# An antibody Fv against a DUF2188 domain

A lysine on a loop, with its long, positively charged side chain, was the landmark of this site on the DUF2188 domain-containing protein from Erythrobacteraceae. Beside it ran strands bearing both acidic and hydrophobic residues, and a nearby helix supplied an arginine.

Target sequence: MHQYCLVTRDAGGKQVAEIEFECLSIAGALDKAKTRLRGSKAELYEDGRPVCSMELVAHTGAWLIGSP

Starting Fv: VH: QVQLVQSGAEVKKPGASVKVSCKASGYTFTNYLIHWVRQAPGQGLEWMGTISGRSGITNYAQKFQGRVSMTRDTSTSTVYMELSSLRYEDTAVYYCARDDQKILKEDEEEDDDKNTYWGQGTLVTVSS VL: QSVLTQPASVSGSPGQSITISCTGTSSNIGDDYYVSWYQQHPGKAPKLMIYEDSKRASGVSSRFSGSKSGNTASLTISGLQAEDEADYYCFSGTADYSYVFGGGTKLTVL

Co-folded model of the target and the binder:
Amino acid sequence: MHQYCLVTRDAGGKQVAEIEFECLSIAGALDKAKTRLRGSKAELYEDGRPVCSMELVAHTGAWLIGSP
Amino acid sequence: QVQLVQSGAEVKKPGASVKVSCKASGYTFTNYLIHWVRQAPGQGLEWMGTISGRSGITNYAQKFQGRVSMTRDTSTSTVYMELSSLRYEDTAVYYCARDDQKILKEDEEEDDDKNTYWGQGTLVTVSS
Amino acid sequence: QSVLTQPASVSGSPGQSITISCTGTSSNIGDDYYVSWYQQHPGKAPKLMIYEDSKRASGVSSRFSGSKSGNTASLTISGLQAEDEADYYCFSGTADYSYVFGGGTKLTVL
Repeated sequence: MHQYCLVTRDAGGKQVAEIEFECLSIAGALDKAKTRLRGSKAELYEDGRPVCSMELVAHTGAWLIGSP
Repeated sequence: QVQLVQSGAEVKKPGASVKVSCKASGYTFTNYLIHWVRQAPGQGLEWMGTISGRSGITNYAQKFQGRVSMTRDTSTSTVYMELSSLRYEDTAVYYCARDDQKILKEDEEEDDDKNTYWGQGTLVTVSS
Repeated sequence: QSVLTQPASVSGSPGQSITISCTGTSSNIGDDYYVSWYQQHPGKAPKLMIYEDSKRASGVSSRFSGSKSGNTASLTISGLQAEDEADYYCFSGTADYSYVFGGGTKLTVL
């Protein structure tokens, strides 16, 4: 069981939220993160370590997953 | 009444480290980022990094990567900034400042009251 | 030298308006990162005046206004008063979840 933190940011780069949850794996954590995305950008942390970044593609509703 | 109280002035030799504390009161510590900002004598403001009161996640200015460490203690509502391998040019007043934006939890709404709150500053002098 | 460029000094007479510019790049202000403005009197900690490009912080006079276009943010102070004499800094988000201050502008009220 790992501790995850999803940090979300608006288009202006301001941190909006920190959403904490537990999961067994990054795959499960990504599934939980997708339902909790806010703003335009996000970072996912596992046990305090960055594991990926996410960015909303403008005007599409789609999110791109990238490296930390 | 929001208040940030910093530890006292320090004199250090080149190559040493310094750790400055910043105790927060008057608000929910875990709801805000804390910034660290320094100002050398006669110079402008320089952003050093942030730490989240809730998660402890940090972001550092690239200039300080490898030399700065920020930590927090939620039980005492205190943040710490440690700067290592001190040089003469690190002589400055070091400020902690609470961000103006509340960090939202799931299903939480934003506050209307936007301001930053600053500690009194801590003078760190690097001298032989 | 900061990546956000401000004039070193500006001056104005009581009652006049002045504008302080802050010019960044496509990787900060030009990428629509929010700009804040801080006022600092000698020996004091900075005070937030403007956040999110144009919004006034709590308790800040309506004489202070902020705007942003392209790579440049501006702070305008109308009806200059002696207490407005201070240093002013722009502050912007940048890539990699970081922030940067401008070099600062000393405002003199003559």

All structures and binding outcomes here were computational predictions, and none was measured. Numbering runs sequentially along each chain, not by an antibody scheme.

In the starting model, that lysine, target K14, formed salt bridges with VH D99 and D100. Further along CDR-H3, the VH L104 backbone hydrogen-bonded to the backbone of target V16 and E18, and VH E106 paired with target R36. Each variant was built on, and compared with, the best design so far, called the parent sequence.

## VH R54L + D100E

VH R54L + D100E gave a predicted gain and became the parent sequence. In CDR-H2, arginine had only grazed target E18 and E20, whereas leucine rested against E20, perhaps using the nonpolar stem of that glutamate. VH E100 kept the salt bridge to target K14. Elsewhere, VL Y34 gained a hydrogen bond to target D10, while VH L104 lost side-chain packing and VH K105 lost a backbone hydrogen bond to target R38. Neither swap could be credited alone.

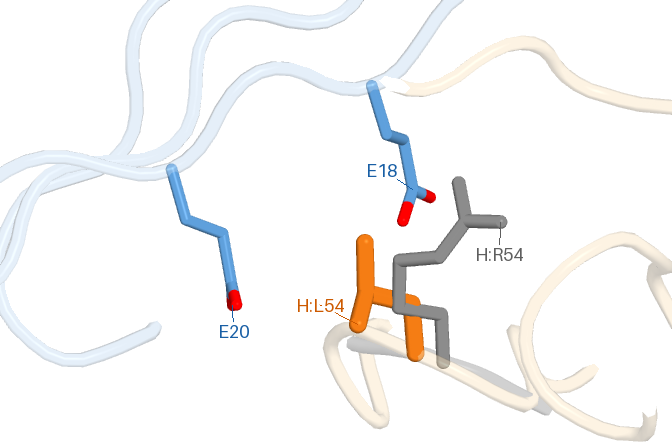
VH R54L beside target E18 and E20, with the old side chain gray, the new one orange and target residues blue. These views use one predicted model apiece and draw its polar contacts as dashes; some don't hold up in repeat predictions, and the text doesn't count them.

## VH L33N + E106T

With VH L33N + E106T, predicted affinity was far lower, and the complex could not be modelled reliably. VH L33 had only brushed target Q15, but VH E106 had lain against target I19 and paired with R36. Threonine is short and uncharged, so losing that salt bridge was the likelier cause.

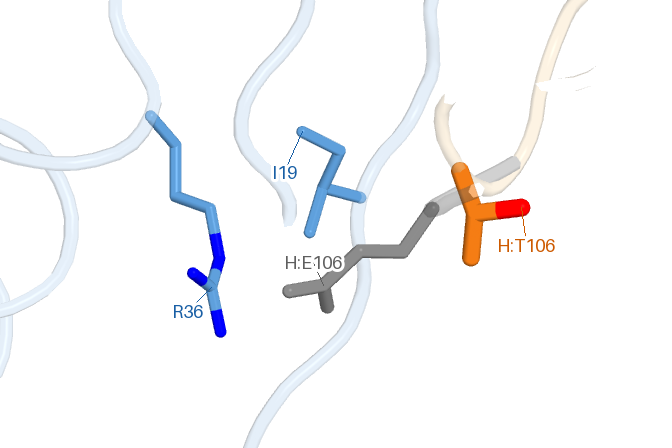
VH E106T with target I19 and R36.

## VH Q101T + VL A57P + VL S98T

VH Q101T + VL A57P + VL S98T outperformed the parent sequence in silico, and all three swaps were kept. Threonine sat against target K14 as glutamine had, and neither VL position made lasting contact before or after. VH E106 added packing against target R36. The contacts explained little, although proline and branched threonine might have steadied their loops.

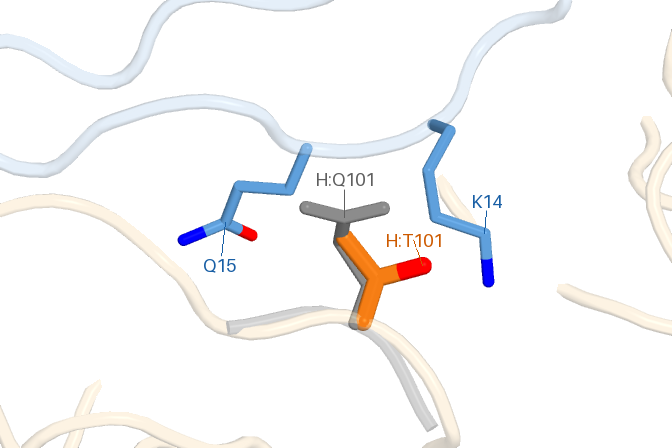
VH Q101T near target K14 and Q15.

## VH S52N + D99Q + K105Y

The calculation strongly disfavored VH S52N + D99Q + K105Y and found no trustworthy binding arrangement. VH S52 had hydrogen-bonded to target E18, VH D99 had paired with target K14, and VH K105 had skimmed target E18 and I19. Glutamine removed a charge facing the lysine, while the bulkier asparagine and tyrosine may have fitted poorly.

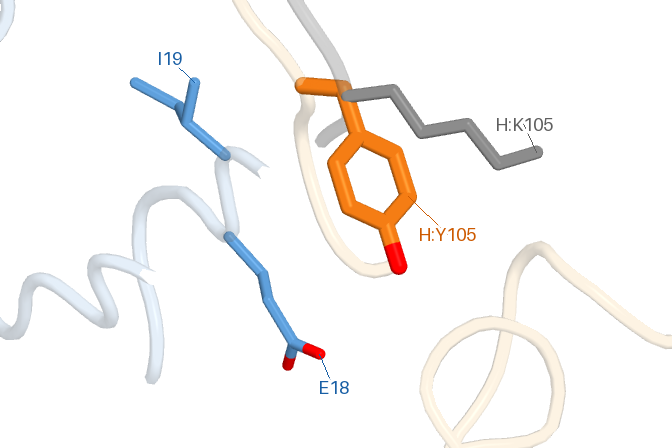
VH K105Y alongside target E18 and I19.

## VH L33H + VH E106G + VL Y34F

VH L33H + VH E106G + VL Y34F ranked far worse, with the Fv's placement left uncertain. Glycine removed the side chain that had reached target I19 and R36. VL Y34 had contacted target D10, G12 and K14, and phenylalanine kept its ring but lacked the hydroxyl for hydrogen bonding. VH L33 had little contact to lose. Suspicion again fell on VH position 106, without proof.

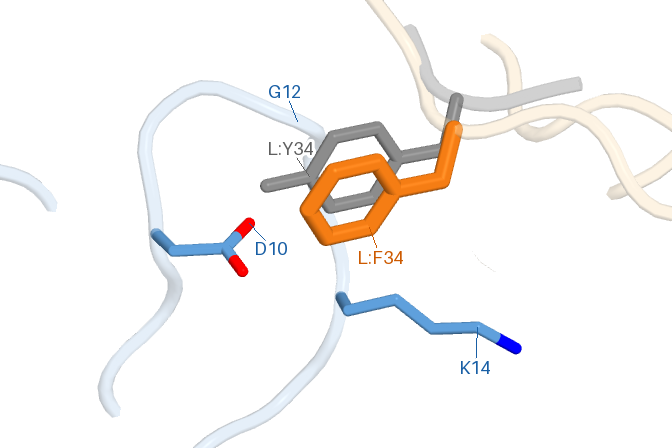
VL Y34F with target D10, G12 and K14.

## VH I57G + VL Y97T

A large predicted loss followed VH I57G + VL Y97T. Isoleucine had covered target C5 and Y45, and glycine made no steady contact. In CDR-L3, threonine still touched target R9 but lost the tyrosine's packing and hydrogen bond with E43. Both smaller residues apparently lacked the reach for these strands, and new contact between VH L54 and target E18 did not compensate.

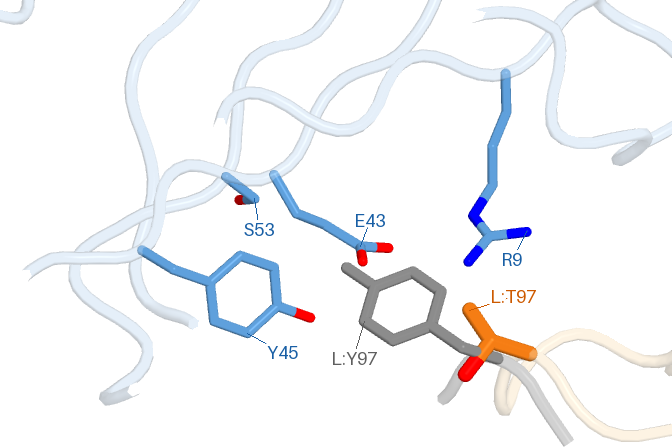
VL Y97T among target R9, E43, Y45 and S53.

## VL D32K + Y34W

VL D32K + Y34W ranked about level with the parent sequence and was not kept. VL position 32 stayed at the fringe near target A11 and G12, whatever its charge. Tryptophan preserved the hydrogen bonds and packing with target D10 and G12 but no longer lay against K14. VL E52 came close to the like-charged target D10, and VH E106 lost its packing against target R36. Together these shifts appeared roughly neutral.

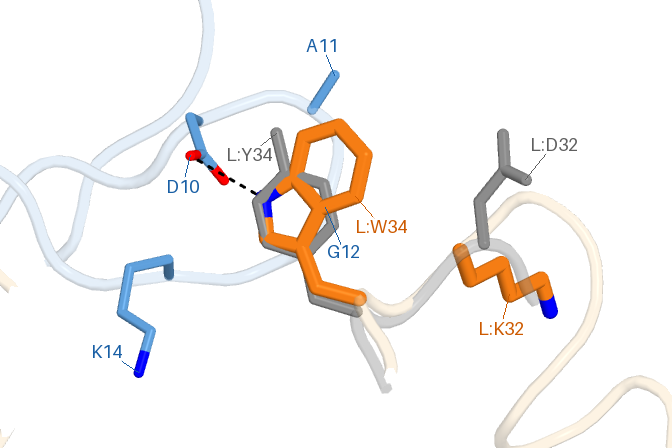
VL Y34W and D32K beside target D10, A11, G12 and K14.

## VH I57M + VH D99V + VL Y33L

VH I57M + VH D99V + VL Y33L underperformed heavily in silico and yielded no dependable complex. Valine could not replace the salt bridge from VH D99 to target K14. Flexible methionine replaced the isoleucine against target C5 and Y45, and leucine replaced the flat ring against target G13. Any of these could have contributed.

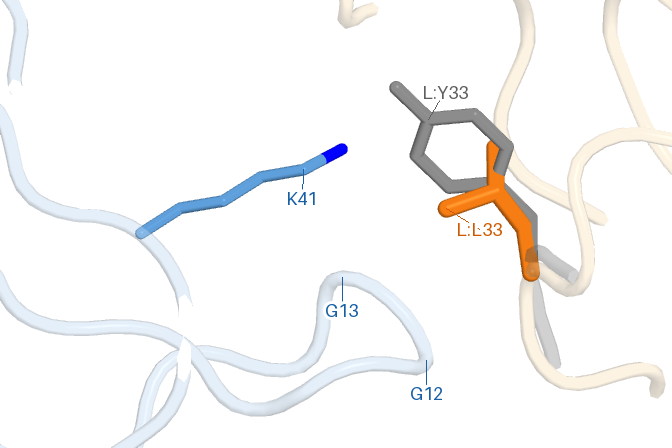
VL Y33L near target G12, G13 and K41, with the variant laid onto the earlier design's pose.

## VH K105M + VL Y34T

For VH K105M + VL Y34T, predicted affinity fell sharply. Methionine, like the lysine before it, hardly met the target, although it removed a positive charge near target E18. Threonine gave up all of the tyrosine's contacts with target D10, G12 and K14. That was the more visible change, but the two effects were not separated.

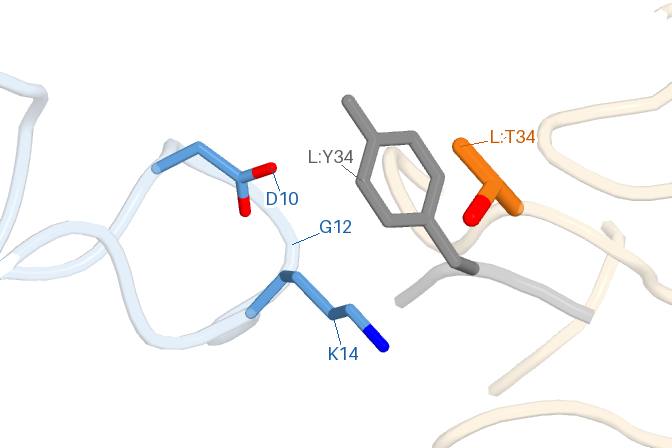
VL Y34T with target D10, G12 and K14.

## VH S55H + D99P + I103V

VH S55H + D99P + I103V ranked much worse, and no binding mode was well supported. Histidine put a ring where a small serine had hydrogen-bonded to target E18. Proline removed a partner of target K14 and would have constrained the CDR-H3 backbone. Valine shortened a side chain that had spanned target Q15, A17 and E18. Each was a plausible cause.

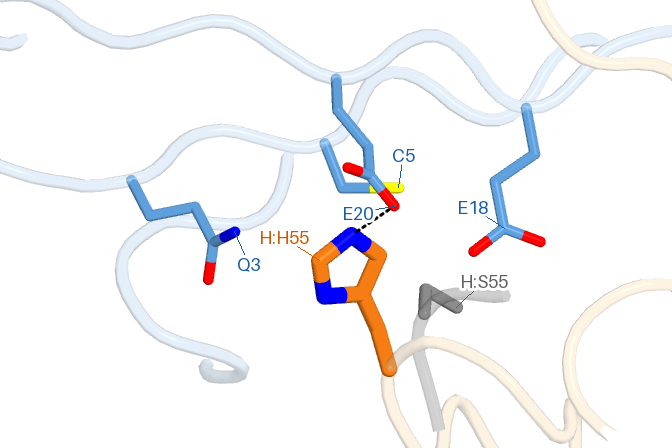
VH S55H among target Q3, C5, E18 and E20.

## VH L54V + VH E106L + VL Y33I

VH L54V + VH E106L + VL Y33I brought a steep predicted loss, leaving the docking unresolved. Leucine at VH position 106 might have suited target I19 but could not pair with R36. Valine offered less reach toward target E20, and isoleucine lacked the ring that had rested on target G13. Hydrophobic character alone seemed insufficient.

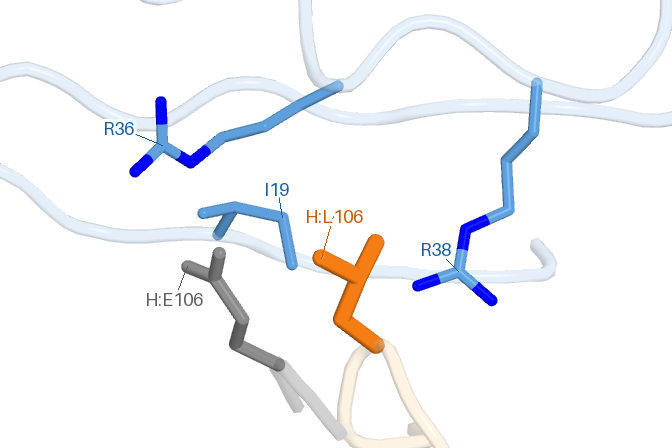
VH E106L near target I19, R36 and R38, with the variant laid onto the earlier design's pose.

## VH L54R + I57T + D107L

VH L54R + I57T + D107L was heavily disfavored by the calculation, which again gave no reliable complex. The reversion replaced the leucine against target E20, while threonine made the contact facing target C5 and Y45 smaller and more polar. VH D107 had made no stable contact. Since the starting design had accommodated VH R54, the reversion alone seemed an unlikely explanation.

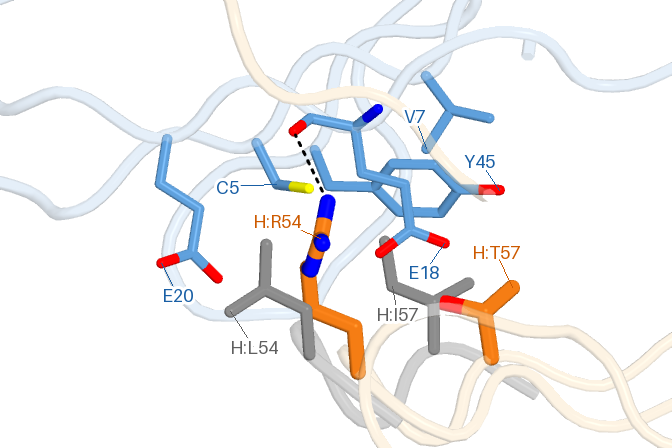
VH L54R and I57T with target C5, V7, E18, E20 and Y45.

## VH L33N + VL Y34R

VH L33N + VL Y34R ranked better and became the parent sequence. Asparagine turned a glancing contact with target Q15 into a hydrogen bond, a natural pairing of amides. Arginine, however, kept none of the tyrosine's contacts with target D10, G12 and K14. Those contacts were therefore dispensable here, so their loss might not fully explain the variant with VL Y34T. The result also pointed toward VH E106T as the problem in the earlier variant carrying L33N.

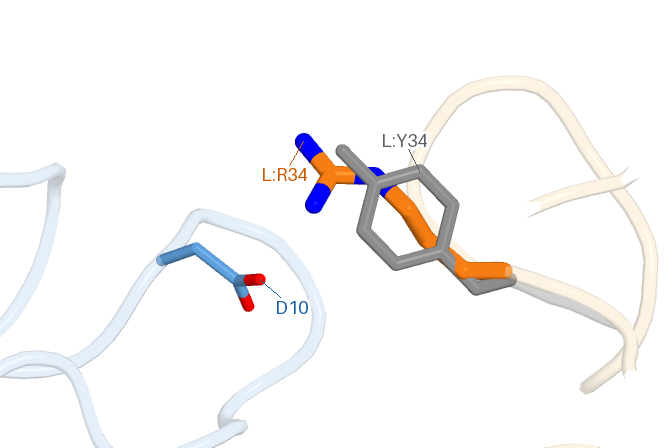
VL Y34R near target D10, with the old binder laid onto the new pose.

## VH E100P + VH K105R + VL Y99Q

Predicted affinity was much lower for VH E100P + VH K105R + VL Y99Q. Proline lost the salt bridge to target K14, glutamine lost a faint contact with the same lysine, and arginine stayed peripheral. VH N33 and L54 also disengaged from target Q15 and E20. New contacts from VH T101 to target K14 and from VL Y97 to target K41 did not make up the difference. The missing charge or a distorted CDR-H3 could have been responsible.

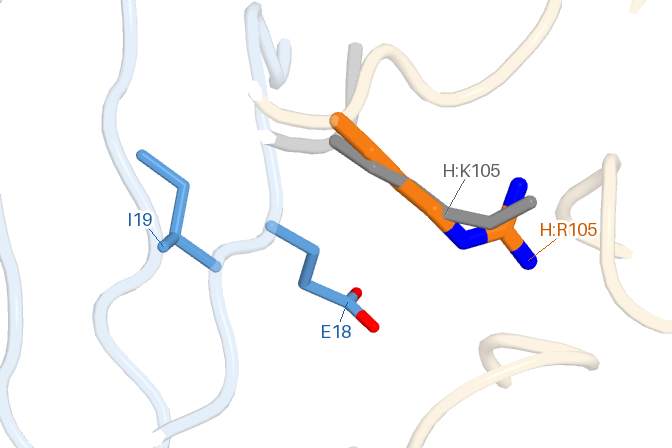
VH K105R beside target E18 and I19.

## VH S52P + E106D

VH S52P + E106D underperformed in silico, though less severely than the other losing variants. Proline touched target E18 but could not donate the serine's hydrogen bond. Aspartate retained the salt bridge to target R36 but lost packing against it and I19. Keeping the charge may have limited the damage.

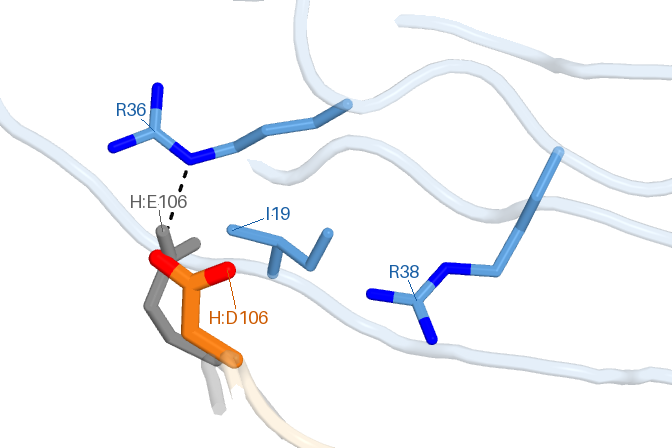
VH E106D with target I19, R36 and R38.

## What this target wants from a binder

The best design carried VH L33N + R54L + D100E + Q101T and VL Y34R + A57P + S98T. It ranked far better than the start, with a confidently modelled interface.

Final Fv: VH: QVQLVQSGAEVKKPGASVKVSCKASGYTFTNYNIHWVRQAPGQGLEWMGTISGLSGITNYAQKFQGRVSMTRDTSTSTVYMELSSLRYEDTAVYYCARDETKILKEDEEEDDDKNTYWGQGTLVTVSS VL: QSVLTQPASVSGSPGQSITISCTGTSSNIGDDYRVSWYQQHPGKAPKLMIYEDSKRPSGVSSRFSGSKSGNTASLTISGLQAEDEADYYCFSGTADYTYVFGGGTKLTVL

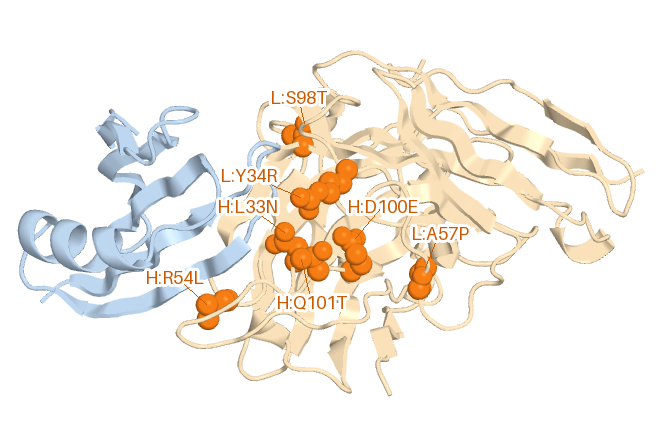
The final complex, with the target pale blue, the binder pale orange and side chains that differ from the start as orange spheres.

The predictions favored acidic residues at VH 99 and 100 for target K14, and glutamate at VH 106, long enough to meet both target R36 and I19. Between them, VH I103 lay along the target strand while the VH L104 backbone paired with it. Small hydroxyl side chains at VH 52 and 55 suited target E18, leucine at VH 54 covered E18 and E20, and asparagine at VH 33 matched Q15.

The models also favored branched, hydrophobic VH I57 against target Y45, aromatic VL Y33 against the glycine-containing loop, and VL Y97 reaching target R9 and E43. VL positions 32 and 34 accepted some very different residues.

The calculations argued against neutralizing VH 99, 100 or 106, shrinking VH 57 or VL 97, and replacing the CDR-H2 serines. Every variant that changed VH K105 also lost heavily, despite its sparse contacts. Because swaps always came in groups, these preferences remained inferences about individual positions.